Student: How does a binder grip a site where greasy side chains lie among charged ones? The target is a VapC family toxin from a type II toxin-antitoxin system in Desulfovibrionaceae, and the starting design is an 81-residue minibinder.

Target sequence: MRPIILDASVAAKWFTSEPGGDAAAAYMRSGIDLYAPDFFLIEMDNLLAKFVRRGDMTRLEAEEARETLAGQPILYFETSELRDHAWEIATMTGRAMYDCLYVALAVALEGVMVTADARLAQGLMGTPFGEYVELTG

Starting design: MSEEEKRKLREELRKLIYSNDLPPELQKKIEKVIEKFGVEEAAEFLMFLLKLGFDLGKKVPGDYEEVEEKAKEIYEKLKKQ

Predicted complex (target, then binder):
Amino acid sequence: MRPIILDASVAAKWFTSEPGGDAAAAYMRSGIDLYAPDFFLIEMDNLLAKFVRRGDMTRLEAEEARETLAGQPILYFETSELRDHAWEIATMTGRAMYDCLYVALAVALEGVMVTADARLAQGLMGTPFGEYVELTG
Amino acid sequence: MSEEEKRKLREELRKLIYSNDLPPELQKKIEKVIEKFGVEEAAEFLMFLLKLGFDLGKKVPGDYEEVEEKAKEIYEKLKKQ
Repeated sequence: MRPIILDASVAAKWFTSEPGGDAAAAYMRSGIDLYAPDFFLIEMDNLLAKFVRRGDMTRLEAEEARETLAGQPILYFETSELRDHAWEIATMTGRAMYDCLYVALAVALEGVMVTADARLAQGLMGTPFGEYVELTG
Repeated sequence: MSEEEKRKLREELRKLIYSNDLPPELQKKIEKVIEKFGVEEAAEFLMFLLKLGFDLGKKVPGDYEEVEEKAKEIYEKLKKQ
């Protein structure tokens, strides 16, 4: 099975009632090897802080979510090692640097970035990087 | 650019990837890009993949610096008006 590069948009569904939560939960429970740039941790913290600010979570619930995430067997790659490659992808495709960190990792591992961001997936389909991104619900 | 010039550059890119013993999986990736998107995209993608392998240090065995430079030359020819 191809390595799965986990996008924050998919992992966020682990902690919300948003559509697509069942598909996202499959990645958590399946024993599938998951990979991400270490920037993923900052993105997840940012999302959880946003949920607290909006009243969607208490601070205690958000801390529990952070602990649950820390318990997941995700293999992290240093963003600093991906940065220059993400820059190349971003300037080749017009996608945001943050997204291109994940794409660079997917290419490096011969894997696939799974994302809930339809605009990202669509924007990459017309490029050679489209084979490294999969839209999930 | 004319269809004949594009054909010639496509042949040049293929010669580059096969004559330098690039890994077969890399050759397949570049062939897919040529077929699906064209020679400009393929040359640019080849340069990207070679840089990625070199910078990550151990994923693409061999020294492909000359291949990267030749791919850049092909890409630059495509971008000239």

Tutor: It has to cover nonpolar surface without stranding charges away from water. The target's helices offer Leu82, Ile89, Met92, Val107 and Ala108 alongside His85 and Glu88, and a loop adds Pro128 and Phe129. The binder meets them with its second and third helices. All structures and outcomes here are computed, with nothing measured in a lab.

Student: What happens on changing the binder's phenylalanine 37 to serine?

Tutor: The design ranks worse. Phe37, on the second helix, rests against the target's loop at Gly126, Thr127 and Pro128. With serine, the complex has no reliable predicted arrangement. A small polar side chain probably cannot replace a broad ring lying over that loop.

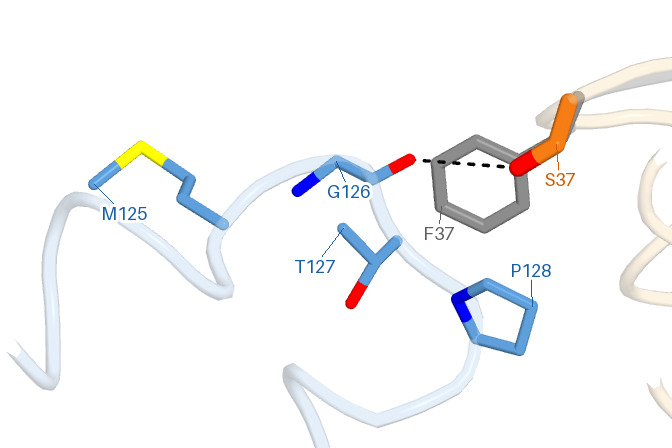
Phenylalanine 37 to serine beside target Met125 to Pro128, with the old side chain gray, the new one orange and target residues blue. In every panel, a dashed line is a polar contact in that particular model; the text goes by what most predictions agree on, which may be fewer bonds.

Student: And phenylalanine 37 to leucine, with leucine 52 to isoleucine?

Tutor: This also ranks worse than the start, and its placement is uncertain. Leu52, on the third helix, normally touches target His85, Val107 and Ala108. Both substitutions stay hydrophobic, so shape may matter, but either could be responsible.

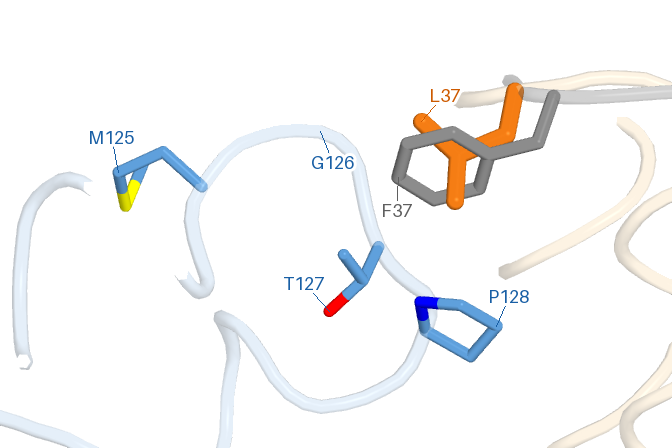
Phenylalanine 37 to leucine, with target Met125, Gly126, Thr127 and Pro128.

Student: What about lysine 36 to histidine?

Tutor: Predicted binding is greatly reduced. The binder's Lys36 has no lasting contact with the target, and the histidine variant cannot be positioned with confidence, so the contacts leave this unexplained.

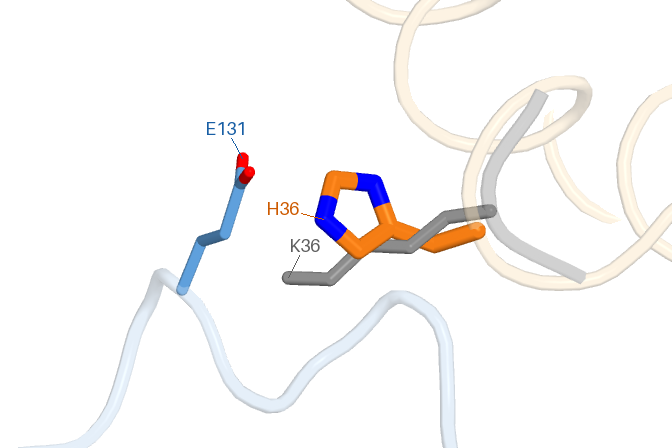
Lysine 36 to histidine near target Glu131, with the variant laid onto the earlier design's pose.

Student: And lysine 36 to leucine?

Tutor: Predicted binding is essentially unchanged, and the starting design stays. Neither side chain holds on to the target. Since leucine is tolerated, losing the positive charge is unlikely to explain the histidine result.

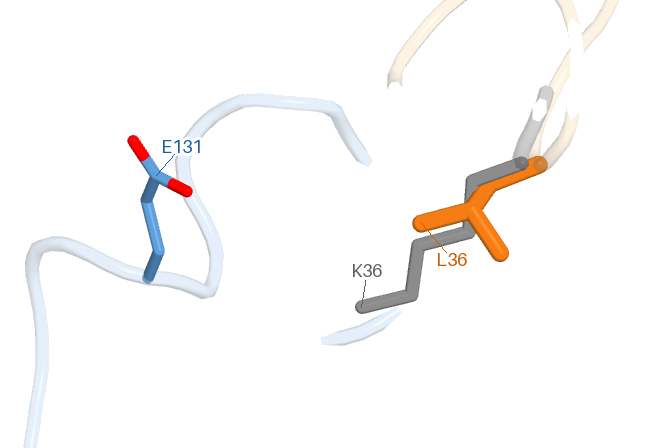
Lysine 36 to leucine, with target Glu131.

Student: How about leucine 56 to phenylalanine, with glutamate 65 to lysine?

Tutor: That ranks better and becomes the best design so far. On the third helix, Leu56 reaches only target Ala108, whereas Phe56 also meets Leu82 and His85. The larger ring plausibly covers more nonpolar surface. Position 65, on the fourth helix, makes no regular contact either way, but its charge reversal comes in the same step and may contribute.

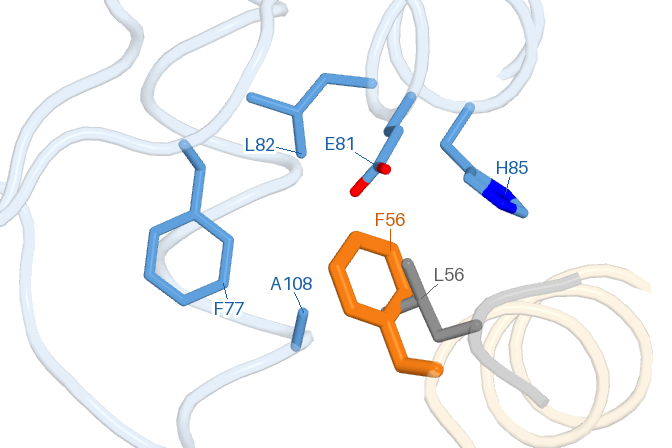
Leucine 56 to phenylalanine, with target Phe77, Glu81, Leu82, His85 and Ala108.

Student: From there, what about leucine 49 to alanine and phenylalanine 56 to tyrosine?

Tutor: The pair ranks far worse, with no dependable docking. The binder's Leu49 only grazes target Val107, though it may support the binder's own fold. Tyrosine could push a hydroxyl into the greasy spot that Phe56 occupies by Leu82 and Ala108. Either explanation is possible.

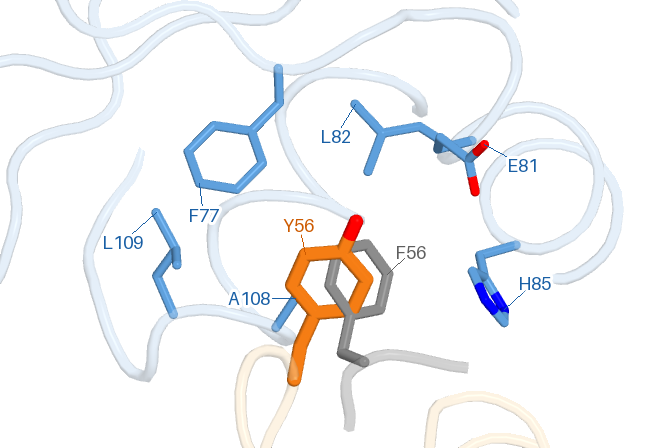
Phenylalanine 56 to tyrosine, with target Phe77, Glu81, Leu82, His85, Ala108 and Leu109.

Student: What of phenylalanine 37 to leucine, this time with leucine 49 to isoleucine?

Tutor: Predicted binding is reduced relative to the best design so far. Leu37 still lies against target Gly126, Thr127 and Pro128, and Ile49 brushes Val107 as leucine does. With the same partners, the cause is unclear. A flat ring may fit the loop more closely, or isoleucine may sit less well in the helix.

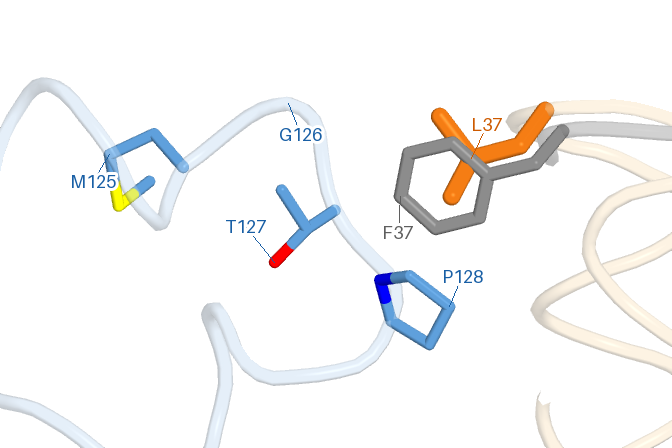
Phenylalanine 37 to leucine, shown against target Met125 to Pro128.

Student: And lysine 29 to histidine?

Tutor: It ranks worse. Lys29, on the binder's second helix, forms a salt bridge with target Glu110 and a hydrogen bond to Tyr132. Histidine keeps the hydrogen bond and leans on Glu131 and Tyr132, but the salt bridge disappears. Being shorter and mostly neutral, it is presumably a poorer partner for the glutamate.

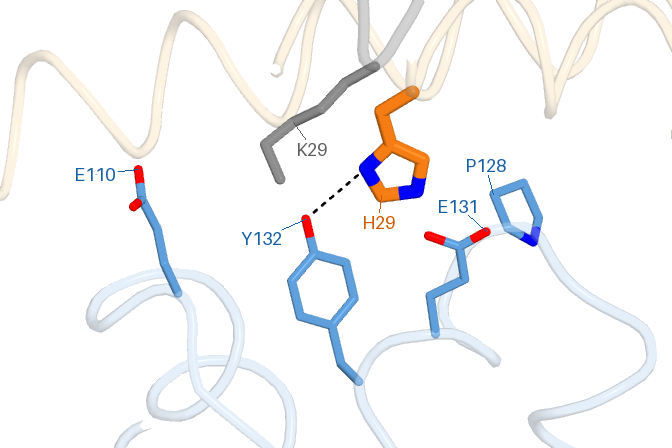
Lysine 29 to histidine, with target Glu110, Pro128, Glu131 and Tyr132.

Student: What does glutamate 44 to tryptophan do, together with glutamate 68 to lysine?

Tutor: Predicted binding is improved, and both are carried forward. Glu44, on the third helix, touches only target Met92, while Trp44 spreads across Glu88, Met92 and Phe129. An indole likely suits methionine and phenylalanine better than a carboxylate does, and it removes a negative charge near Glu88. Position 68, on the fourth helix, stays out of steady contact, though its share of the gain cannot be separated.

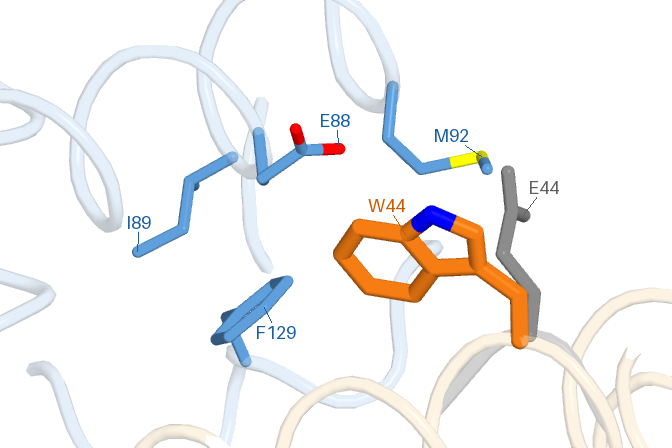
Glutamate 44 to tryptophan, with target Glu88, Ile89, Met92 and Phe129.

Student: And glycine 62 to lysine?

Tutor: This ranks better, making it the best design so far. Position 62 is in a binder loop and has no persistent target contact before or after. Nearby, the binder's Lys58 gains a hydrogen bond to the backbone of target Val107, while its Lys51 stops resting on His85. Replacing a flexible glycine may settle the loop, or the added charge may suit this acidic target.

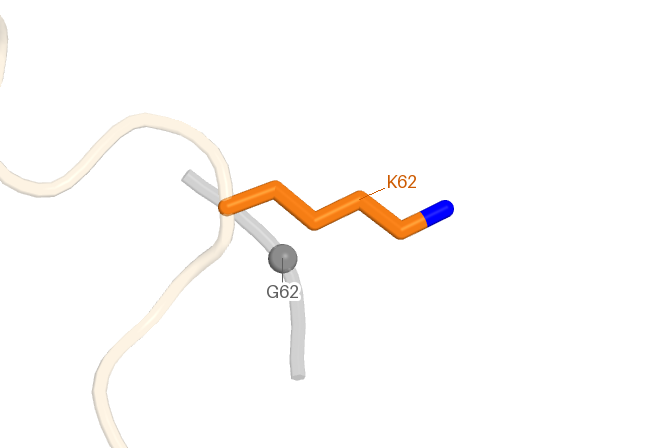
Glycine 62 to lysine, with no target residue close enough to be drawn.

Student: What about phenylalanine 37 to threonine, with leucine 52 to tyrosine?

Tutor: Predicted binding is sharply reduced. Thr37 keeps target Gly126 and Thr127 but loses Pro128. Tyr52 meets His85 and Glu88, giving up Val107 and Ala108, which suggests it is too bulky for leucine's place. The binder's Lys58 also loses its bond to Val107. Its Glu41 now touches Pro128 and its Lys51 pairs with Glu88, but these gains do not compensate.

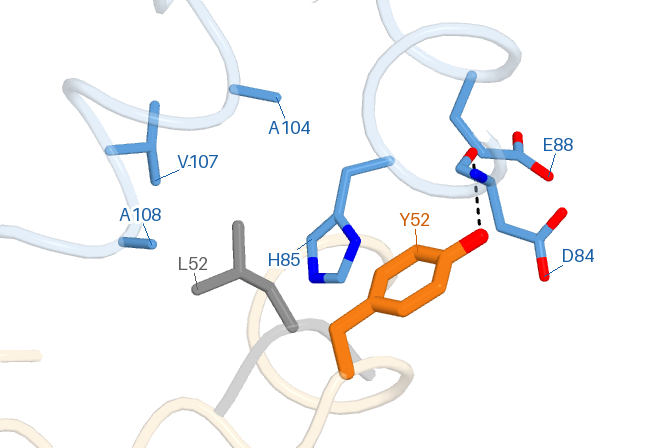
Leucine 52 to tyrosine, with target Asp84, His85, Glu88, Ala104, Val107 and Ala108.

Student: And lysine 29 to serine, with leucine 52 to serine?

Tutor: That design ranks much worse. Ser29 loses the salt bridge to target Glu110 and only skims Glu131. Ser52 hardly reaches His85, Val107 and Ala108, and the binder's Lys58 again lets go of Val107. Serine seems too short for both jobs, although the two losses cannot be weighed separately.

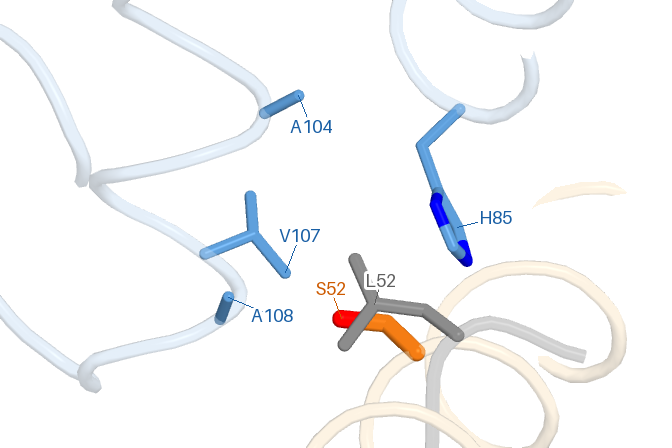
Leucine 52 to serine, with target His85, Ala104, Val107 and Ala108.

Student: Suppose we change phenylalanine 56 to leucine and lysine 58 to glutamate?

Tutor: The result ranks far worse. Firm contact between Phe56 and target Leu82 and Ala108 gives way to glancing touches from leucine. In the best design so far, the binder's Lys58 bonds to the backbone of Val107 and Ala108 and pairs with Glu110, while Glu58 holds none of these. A carboxylate cannot donate hydrogen bonds to backbone carbonyls, and Glu110 should repel it. Both substitutions may hurt.

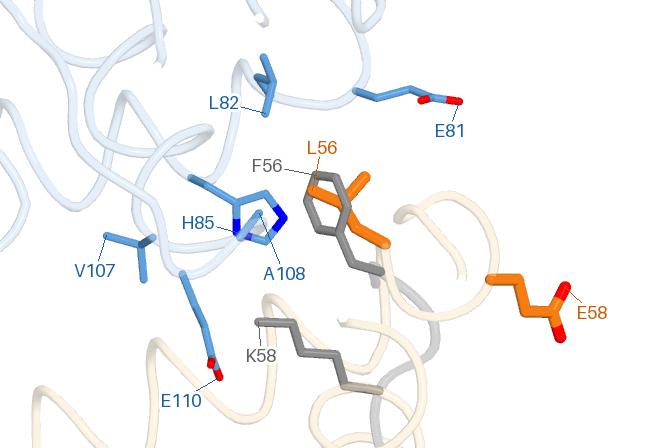
Phenylalanine 56 to leucine and lysine 58 to glutamate, with target Glu81, Leu82, His85, Val107, Ala108 and Glu110.

Student: How does leucine 26 to methionine fare?

Tutor: Predicted binding is improved, and this is now the best design so far. Neither residue at this second-helix position makes steady contact with the target, so the contacts offer no explanation. Methionine might adjust packing within the binder, but that is a guess.

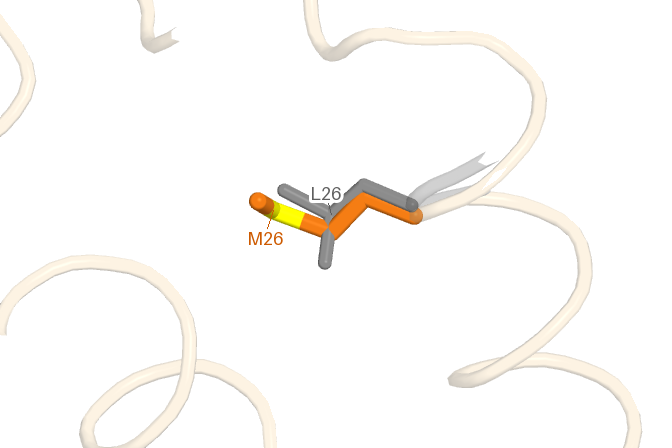
Leucine 26 to methionine, with no target residue near enough to be drawn.

Student: And phenylalanine 48 to glutamine?

Tutor: It ranks far worse. Phe48 sits centrally on the third helix, against target His85, Glu88, Ile89, Val107 and Phe129. With glutamine, no trustworthy arrangement emerges. A polar amide is probably a poor replacement for a ring in this largely hydrophobic hollow.

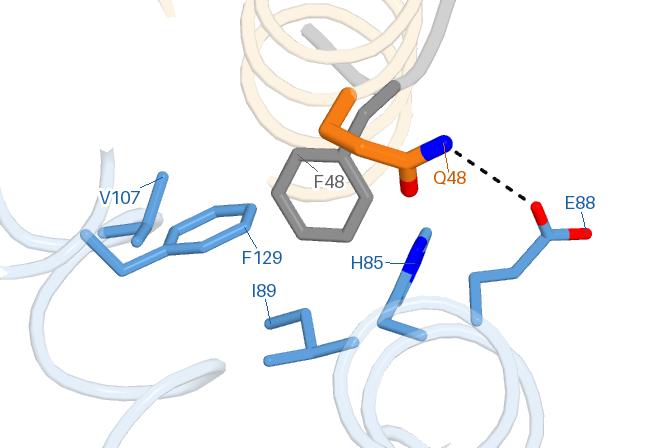
Phenylalanine 48 to glutamine, with target His85, Glu88, Ile89, Val107 and Phe129.

Student: What about phenylalanine 56 to isoleucine?

Tutor: Predicted binding is heavily reduced. Here Phe56 spans target Phe77, Leu82, His85 and Ala108, while isoleucine retains only Ala108. The binder's Lys29 also loses its hydrogen bond to Tyr132. This substitution comes alone, so it shows that the residue at 56 matters, most likely through the ring's reach.

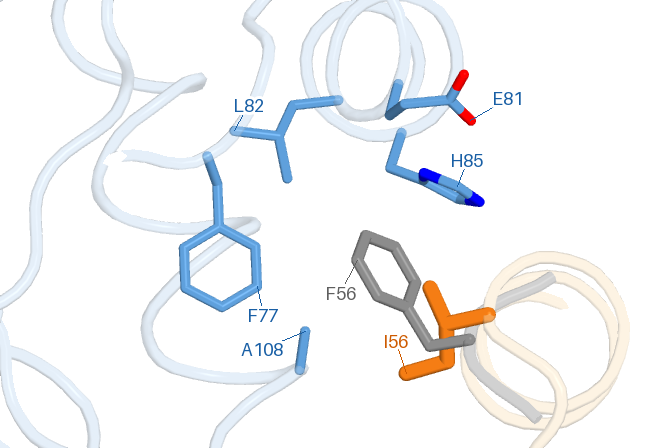
Phenylalanine 56 to isoleucine, with target Phe77, Glu81, Leu82, His85 and Ala108.

Student: And phenylalanine 48 to methionine?

Tutor: This ranks much worse too. Of the ring's partners on the target, methionine keeps only Phe129. Elsewhere, the binder's Lys29 parts from Glu110 and its Leu52 from Ala108. Taken with glutamine, this suggests the hollow needs a broad, rigid shape as well as hydrophobicity.

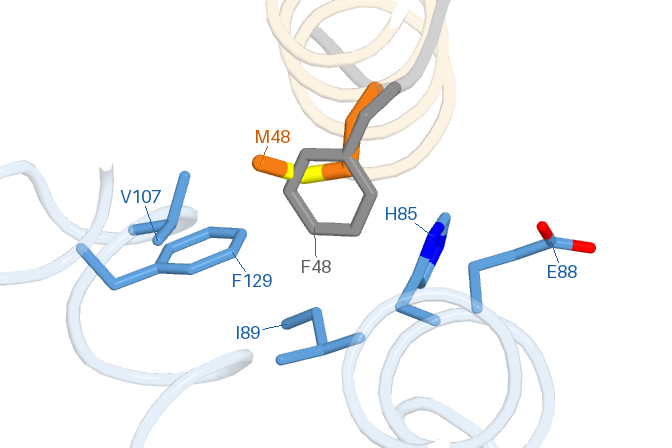
Phenylalanine 48 to methionine, with target His85, Glu88, Ile89, Val107 and Phe129.

Student: Which design is best overall?

Tutor: The one carrying Met26, Trp44, Phe56, Lys62, Lys65 and Lys68. It ranks far better than the start, and its interface is predicted with confidence.

Final design: MSEEEKRKLREELRKLIYSNDLPPEMQKKIEKVIEKFGVEEAAWFLMFLLKLGFDFGKKVPKDYKEVKEKAKEIYEKLKKQ

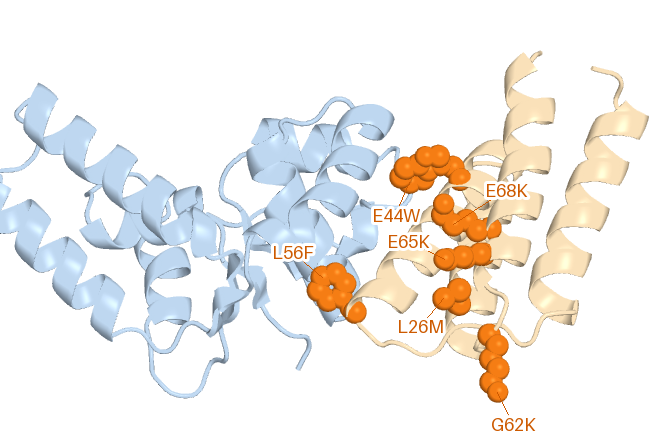
The whole final complex, with the target pale blue, the binder pale orange and side chains that differ from the start as orange spheres.

Student: So what does this target want from a binder?

Tutor: The predictions favor aromatic rings across the nonpolar surface: binder Phe48 in the hollow by target Ile89, Val107 and Phe129, Phe56 reaching Phe77 and Leu82, and Phe37 over the Gly126 to Pro128 loop. Trp44 by Met92 and Leu52 by Val107 and Ala108 fit this picture, though neither is varied alone.

At the rim, they favor binder lysines at 29 and 58, pairing with target Glu110 and bonding to Tyr132 or the backbone. The binder's Lys32, Val33, Phe45 and Asp55 also make contacts but are untested. Met26 and Lys62 help without steady contact.

They disfavor shrinking the rings or making them polar, losing the charge at 29, and histidine at 36. On the weaker evidence of paired substitutions, they also argue against serine or tyrosine at 52, tyrosine at 56 and an acid at 58.